User: The target is acylphosphatase from Pseudomonadota.

Target sequence: MAAGAPCGYFHEMLLHLRIYGRVQGVGFRHYLTRAARQLGLYGWVRNRSDGSVEAVACGSEEAVQQLLAWSQRGPSAAFVERVESQPWEGETPKADFVQRSTI

Starting minibinder sequence: GKIGQVVVEAKDDLALLAAVFKIHKELVGDRKLFKALRLVIRPVRIKGEKYLLFSFTFYDPKTKLINLIQFLVRKNDDGKTYTIGIFHYERKPQ

All structures and binding effects discussed here are computed, not measured.

What happens if the binder takes Ala18 to Tyr and Ile41 to Ala together?

Reply: The modelled interaction gets much weaker, so the starting design remains the current lead. In it, Ala18 on the binder's first helix grazes target Gln65, while Ile41 on the second strand rests against target Gln72 and pairs backbones with Val83. The variant cannot be placed reliably on the target. Tyrosine may crowd the helix face, or alanine may remove useful packing, but the two effects cannot be separated.

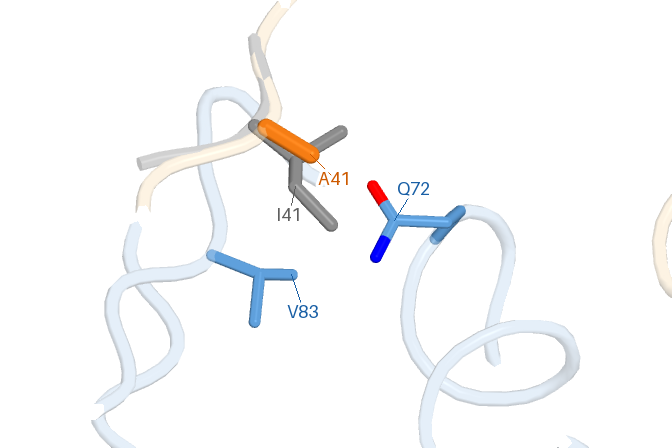
Ile41 to Ala, laid onto the earlier pose beside target Gln72 and Val83, with the old side chain gray, the new one orange and target residues blue. These views use one predicted model apiece and draw its polar contacts as dashes; only those that persist from model to model count as bonds in the text.

User: What about Arg42 to Glu on the second strand?

Reply: The predicted interaction is about the same, and the change is not kept. Either side chain lies against target Arg82, which binder Val40 now also touches. An acid might seem a better neighbor for arginine, but no salt bridge appears.

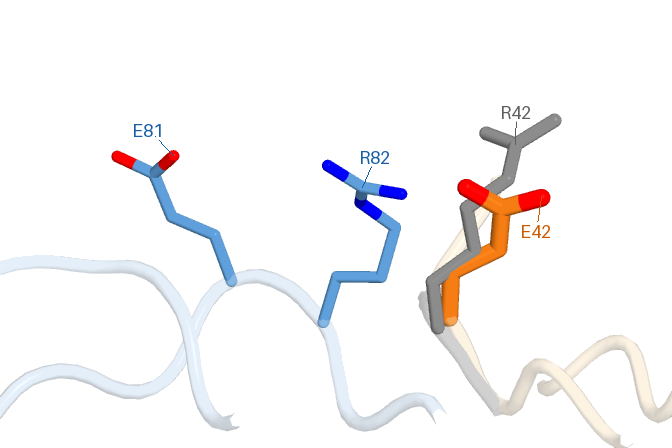
Arg42 to Glu beside target Glu81 and Arg82.

User: And Leu17 to Phe on the first helix?

Reply: The modelled interaction gets much stronger, and this variant becomes the current lead. Leucine contacts target Gln65, Leu68 and Ala69; phenylalanine covers Leu68, Ala69 and Gln72. The binder also shifts, bringing its Leu52 against target Gln72. The broad, nonpolar ring probably fits this face of the target helix more fully.

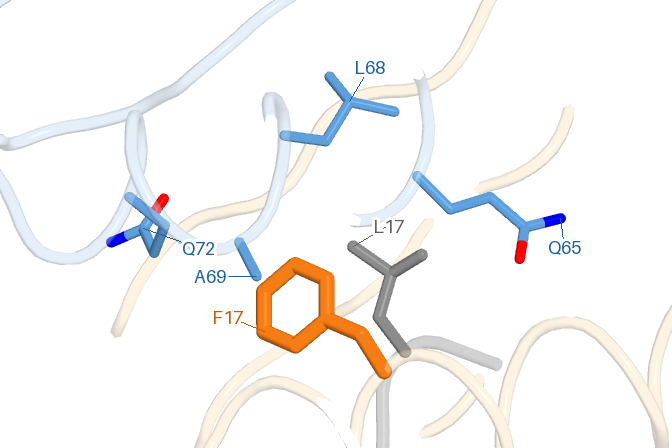
Leu17 to Phe with target Gln65, Leu68, Ala69 and Gln72.

User: How does Ala36 to Arg fare with Leu52 to Arg?

Reply: That pair makes the computed interaction much weaker and is dropped. On the binder's second helix, position 36 trades a light touch on target Pro87 for a salt bridge with Glu89. On the third strand, position 52 loses target Gln72. The pose moves, and binder Phe17 loses target Leu68, although binder Arg38 picks up target Gln86. The lost packing may outweigh the new charge pair.

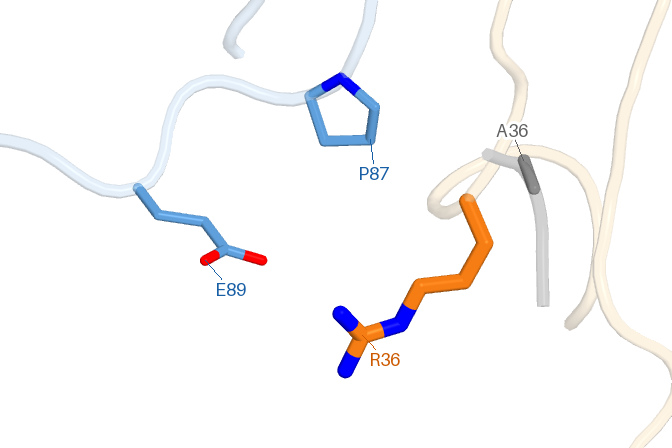
Ala36 to Arg near target Pro87 and Glu89.

User: What does Phe17 to His do?

Reply: The interaction gets weaker in the model, so Phe17 stays. Histidine still meets target Ala69 and Gln72 but loses Leu68. Its smaller, more polar ring is plausibly a poorer partner for that hydrophobic side chain.

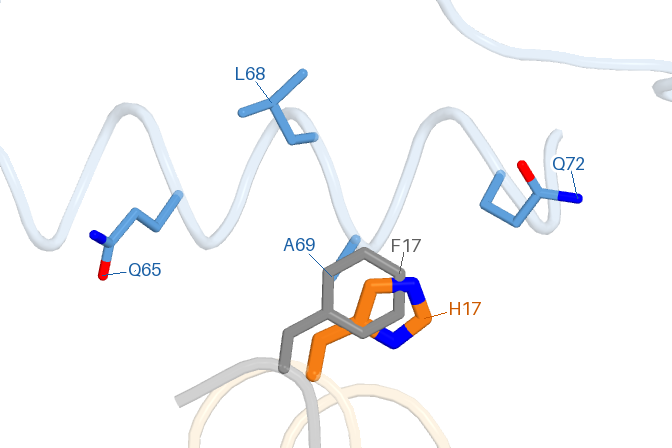
Phe17 to His with target Gln65, Leu68, Ala69 and Gln72.

User: Suppose Val40 to Arg comes with Leu52 to Tyr?

Reply: A much weaker interaction is predicted, and neither change is kept. In the current lead, Val40 on the second strand sits against target Glu84, and binder Leu52 against target Gln72. The variant has no dependable pose, so its contacts are unknown. Both replacements are larger and could crowd the interface, but neither can be singled out.

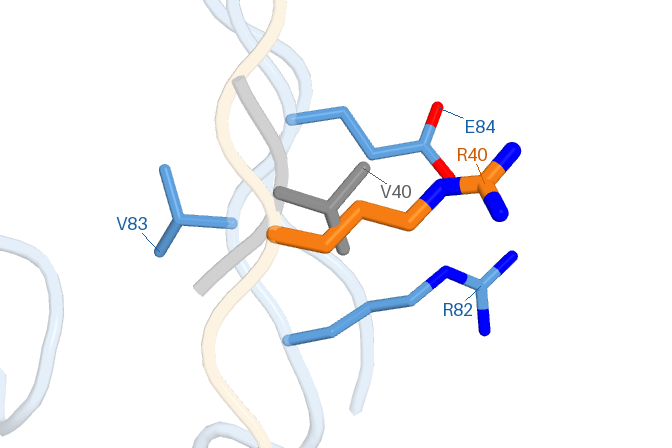
Val40 to Arg beside target Arg82, Val83 and Glu84.

User: What about Leu14 to Gln on the first helix?

Reply: The modelled interaction holds roughly steady, and the current lead keeps leucine. Leu14 touches target Gln66 and Trp70, whereas glutamine retains only Gln66. This suggests that the contact with tryptophan is not essential.

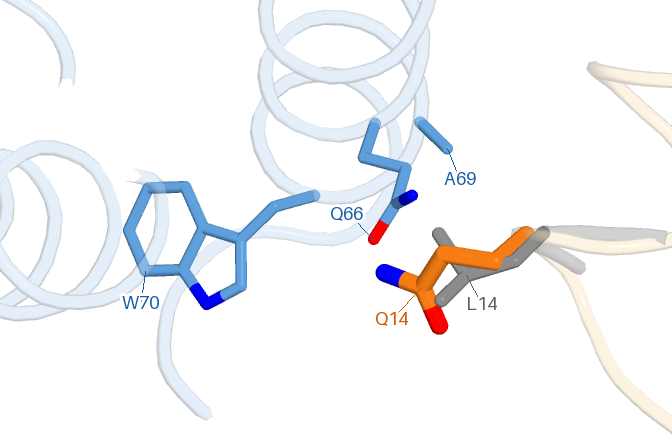
Leu14 to Gln with target Gln66, Ala69 and Trp70.

User: And Arg42 to Glu combined with Pro43 to Asn?

Reply: Together they make the predicted interaction stronger, and both enter the current lead. Pro43, on the second strand, only brushes target Gln72, Val80 and Glu81. Asn43 hydrogen bonds to the backbone of target Val80 and makes a backbone-to-backbone bond with Glu81. Position 42 stays against target Arg82. Elsewhere, binder Leu39 adds a hydrogen bond to target Ser85 and binder Val40 reaches target Arg82, while binder Phe21 loses target Leu68.

Proline has no backbone NH to donate, so replacing it may extend the pairing between strands. Arg42 to Glu alone is neutral in the starting design, which points toward Asn43, though a joint effect remains possible.

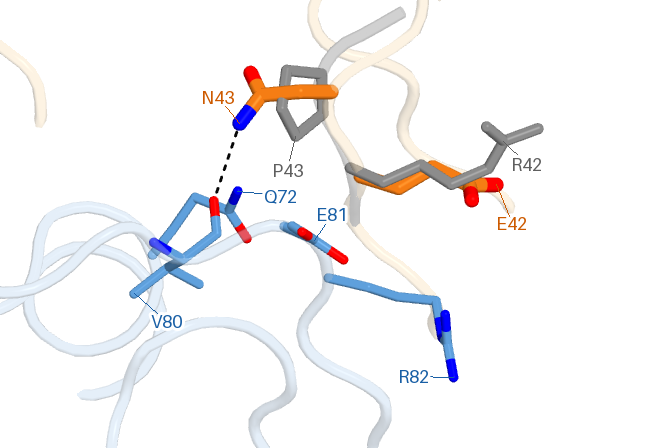
Pro43 to Asn and Arg42 to Glu with target Gln72, Val80, Glu81 and Arg82.

User: What comes of Phe17 to Trp plus Ala36 to Val?

Reply: The computed interaction becomes much weaker, so the current lead stands. Tryptophan meets target Leu68, Ala69 and Gln72 as phenylalanine does, and valine, like alanine, only skims target Pro87. The contacts do not explain the drop. The double ring may be too bulky, or the branched valine may suit its helix poorly.

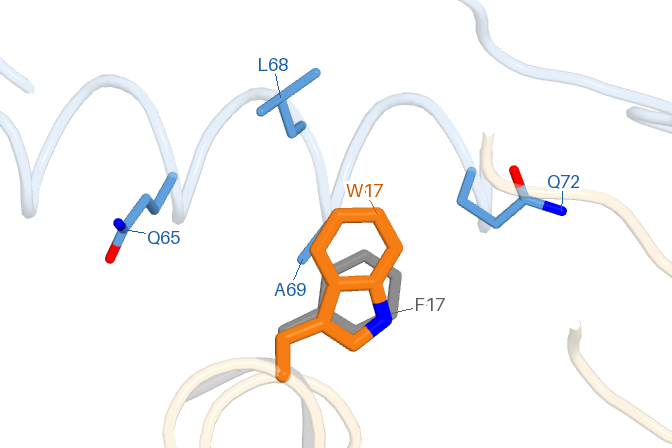
Phe17 to Trp with target Gln65, Leu68, Ala69 and Gln72.

User: How about Leu37 to Pro with Leu39 to Asn?

Reply: This variant's modelled interaction is much weaker, and it is set aside. In the loop before the second strand, proline rests on target Pro87, where leucine only grazes Gln86 and Pro87. On the strand, binder Asn39 keeps the backbone pairing with target Ser85 but loses the additional hydrogen bond to it. Proline could strain the loop, or position 39 could need a nonpolar side chain.

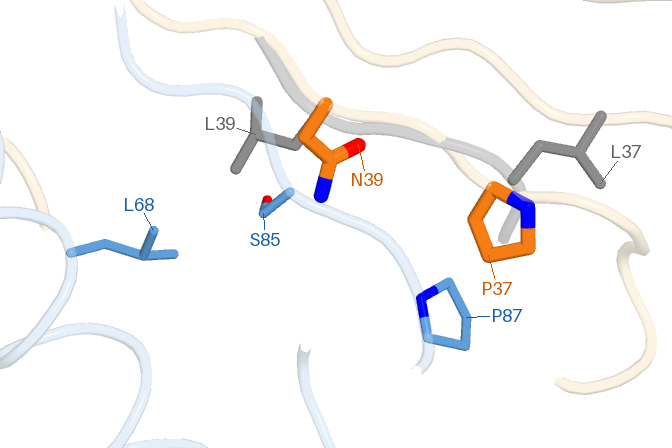
Leu39 to Asn and Leu37 to Pro with target Leu68, Ser85 and Pro87.

User: What if Gly4 to Ala accompanies Arg38 to Lys?

Reply: The predicted strength hardly moves, and neither is carried forward. Position 4, on the binder's first strand, has no lasting target contact in either form. On the second strand, lysine preserves arginine's salt bridge with target Glu84 and also lies against that residue, so either positive side chain seems to serve.

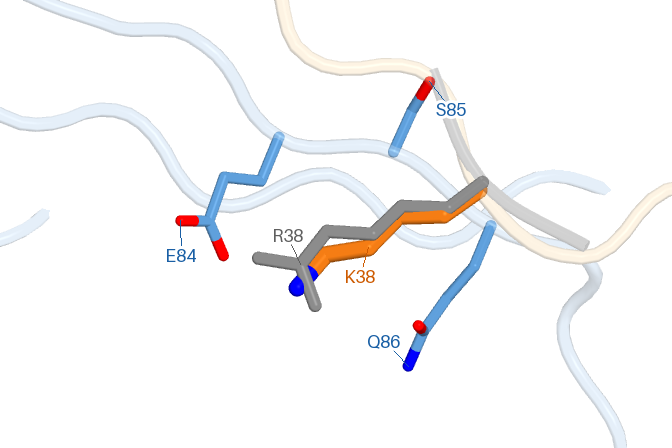
Arg38 to Lys beside target Glu84, Ser85 and Gln86.

User: And Glu42 to Gln?

Reply: The modelled interaction is essentially unchanged, so Glu42 remains. Both side chains rest against target Arg82. Since neither reversing nor removing the charge at binder position 42 matters much on its own, charge appears unimportant there.

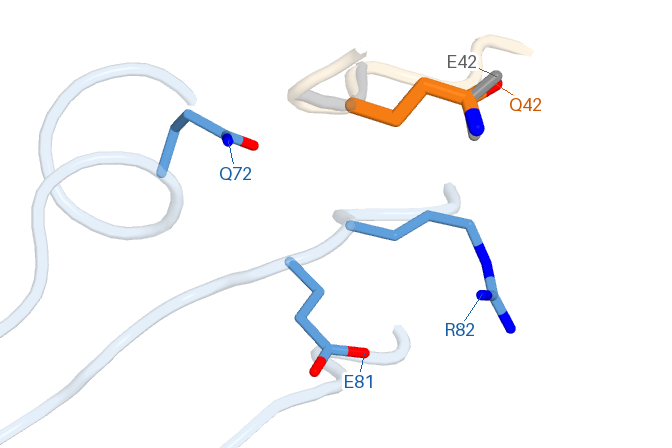
Glu42 to Gln with target Gln72, Glu81 and Arg82.

User: What does Arg31 to Lys do on the second helix?

Reply: It leaves the computed interaction about where it is and is not adopted. Neither residue holds a steady contact with the target in this comparison, and the positive charge is conserved.

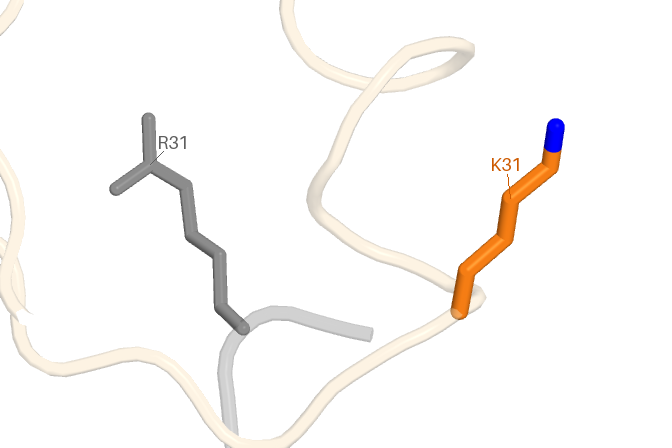
Arg31 to Lys, with the old binder laid onto the new pose and no target residue near enough to draw.

User: How does Leu37 to Ala turn out?

Reply: The modelled interaction gets stronger, making this the current lead. Leucine lightly touches target Gln86 and Pro87, and alanine is just as glancing against Ser85, Gln86 and Pro87. Nearby, binder Arg38 gains packing against target Gln86, while binder Leu39 gives up its additional hydrogen bond to target Ser85. The benefit may be indirect, with a small side chain letting the loop and adjoining strand settle.

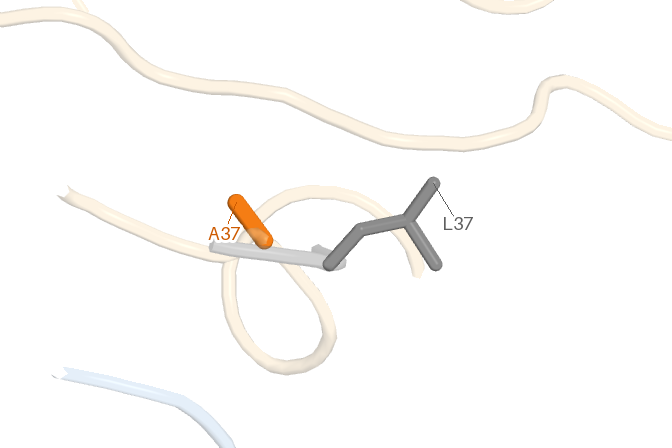
Leu37 to Ala, with no target residue close enough to show.

User: What about Arg38 to Lys by itself?

Reply: Little changes in the predicted strength, and Arg38 stays. Arginine forms a salt bridge with target Glu84 and both hydrogen bonds to and lies against Gln86. Lysine keeps only the packing with Gln86, so those polar links seem to add little, perhaps because water competes for them.

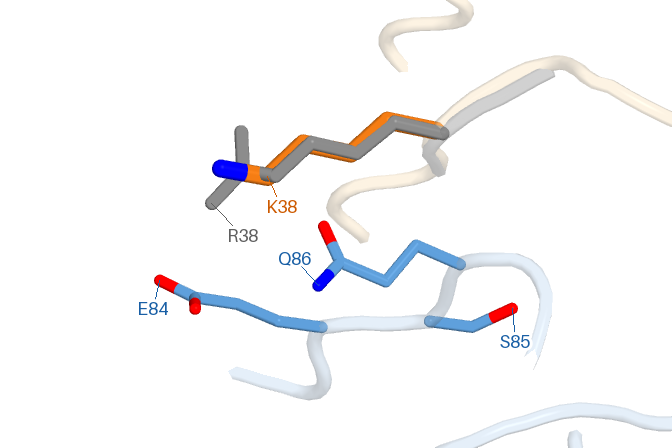
Arg38 to Lys with target Glu84, Ser85 and Gln86.

User: And Arg74 to Lys on the binder's fourth strand?

Reply: The computed interaction stays level, and the current lead is retained. Neither side chain engages the target consistently, so a swap that preserves charge has little to disturb.

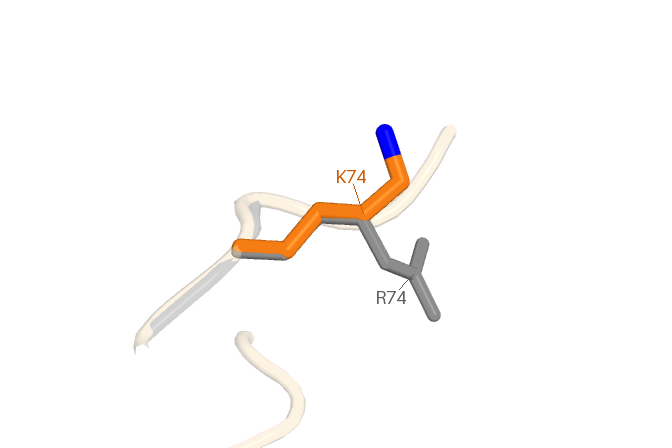
Arg74 to Lys, with no target residue within drawing range.

User: What happens with Ala37 to Thr?

Reply: The predicted interaction gets weaker, so alanine is kept. Both residues only skim target Ser85, Gln86 and Pro87, leaving no explanation in the contacts. Alanine outperforms both leucine and threonine, which suggests that this loop prefers a small side chain.

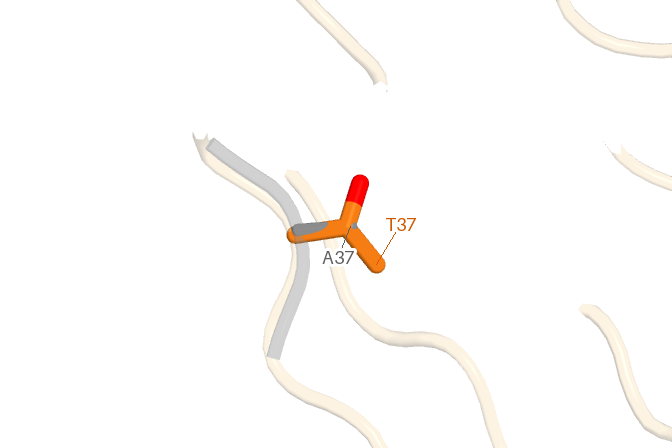
Ala37 to Thr, with no target residue near enough to appear.

User: How do Phe21 to Tyr and Arg31 to Lys fare together?

Reply: They make the modelled interaction weaker, and both are left out. On the first helix, tyrosine keeps phenylalanine's contacts with target Gln65 and Leu68. Binder Arg31 forms a salt bridge with target Glu61 in the current lead, whereas lysine merely brushes target His11. Losing that bridge may matter, since the earlier, neutral Arg31 to Lys variant has none to lose. Tyrosine's added hydroxyl could also be responsible.

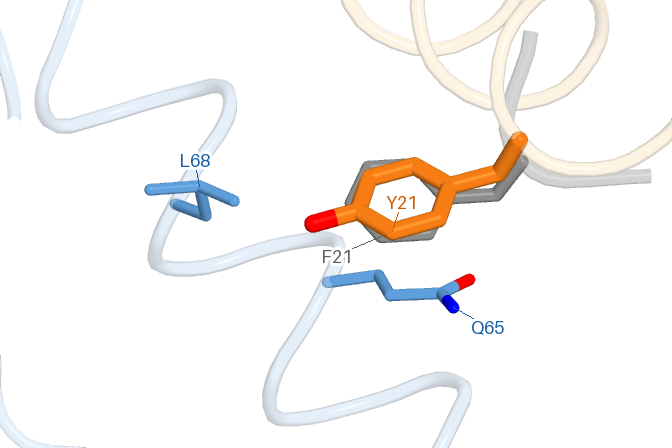
Phe21 to Tyr beside target Gln65 and Leu68.

User: What about Ala18 to Ser?

Reply: The interaction is predicted to be much the same, and Ala18 stays. Alanine has no stable target contact in the current lead, and serine only just reaches target Gln65. Either small residue appears to fit.

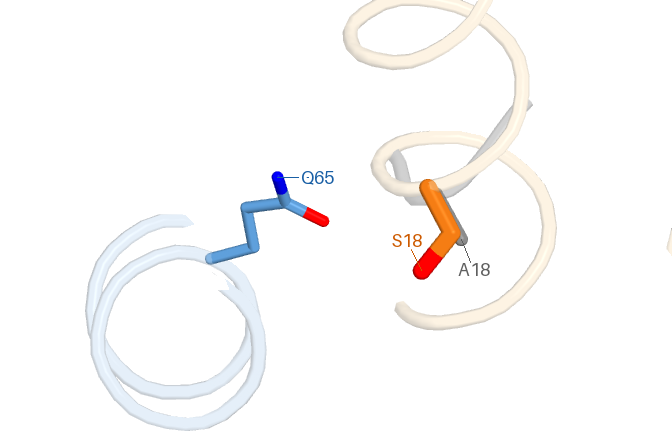
Ala18 to Ser near target Gln65.

User: Which design ranks best overall?

Reply: The current lead does, carrying Leu17 to Phe, Leu37 to Ala, Arg42 to Glu and Pro43 to Asn. Its modelled interaction is much stronger than the starting design's, and its interface is predicted with confidence.

Final sequence: GKIGQVVVEAKDDLALFAAVFKIHKELVGDRKLFKAARLVIENVRIKGEKYLLFSFTFYDPKTKLINLIQFLVRKNDDGKTYTIGIFHYERKPQ

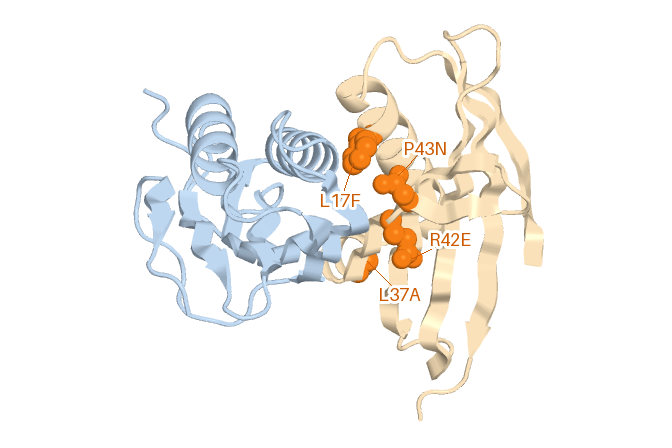
The whole final complex, with the target pale blue, the binder pale orange and side chains that differ from the start as orange spheres.

User: What does this target want from a binder?

Reply: The predictions favor a binder that covers the target's helix and pairs with its strand. At the helix, they favor phenylalanine at binder position 17, across target Leu68, Ala69 and Gln72, with nonpolar packing from binder Leu14, Phe21, Ile41 and Leu52. Salt bridges flank this patch, from binder Asp13 to target Arg73 and from binder Lys25 and Arg31 to target Glu61, though no variant isolates their value.

Along the strand, binder Leu39, Ile41 and Asn43 pair backbones with target Ser85, Val83 and Glu81, while binder Val40 rests against target Arg82 and Glu84. The predictions favor a residue that can hydrogen bond at binder position 43 and a small one at 37. They tolerate glutamine at 14, serine at 18, lysine at 38 and varied charge at 42.

They disfavor histidine at 17 and threonine at 37. Paired changes give less certain warnings against bulky residues at 18, 40 and 52, tryptophan at 17, tyrosine at 21, arginine or valine at 36, proline at 37, asparagine at 39 and alanine at 41. Overall, the predictions favor close packing and backbone pairing over added charge pairs.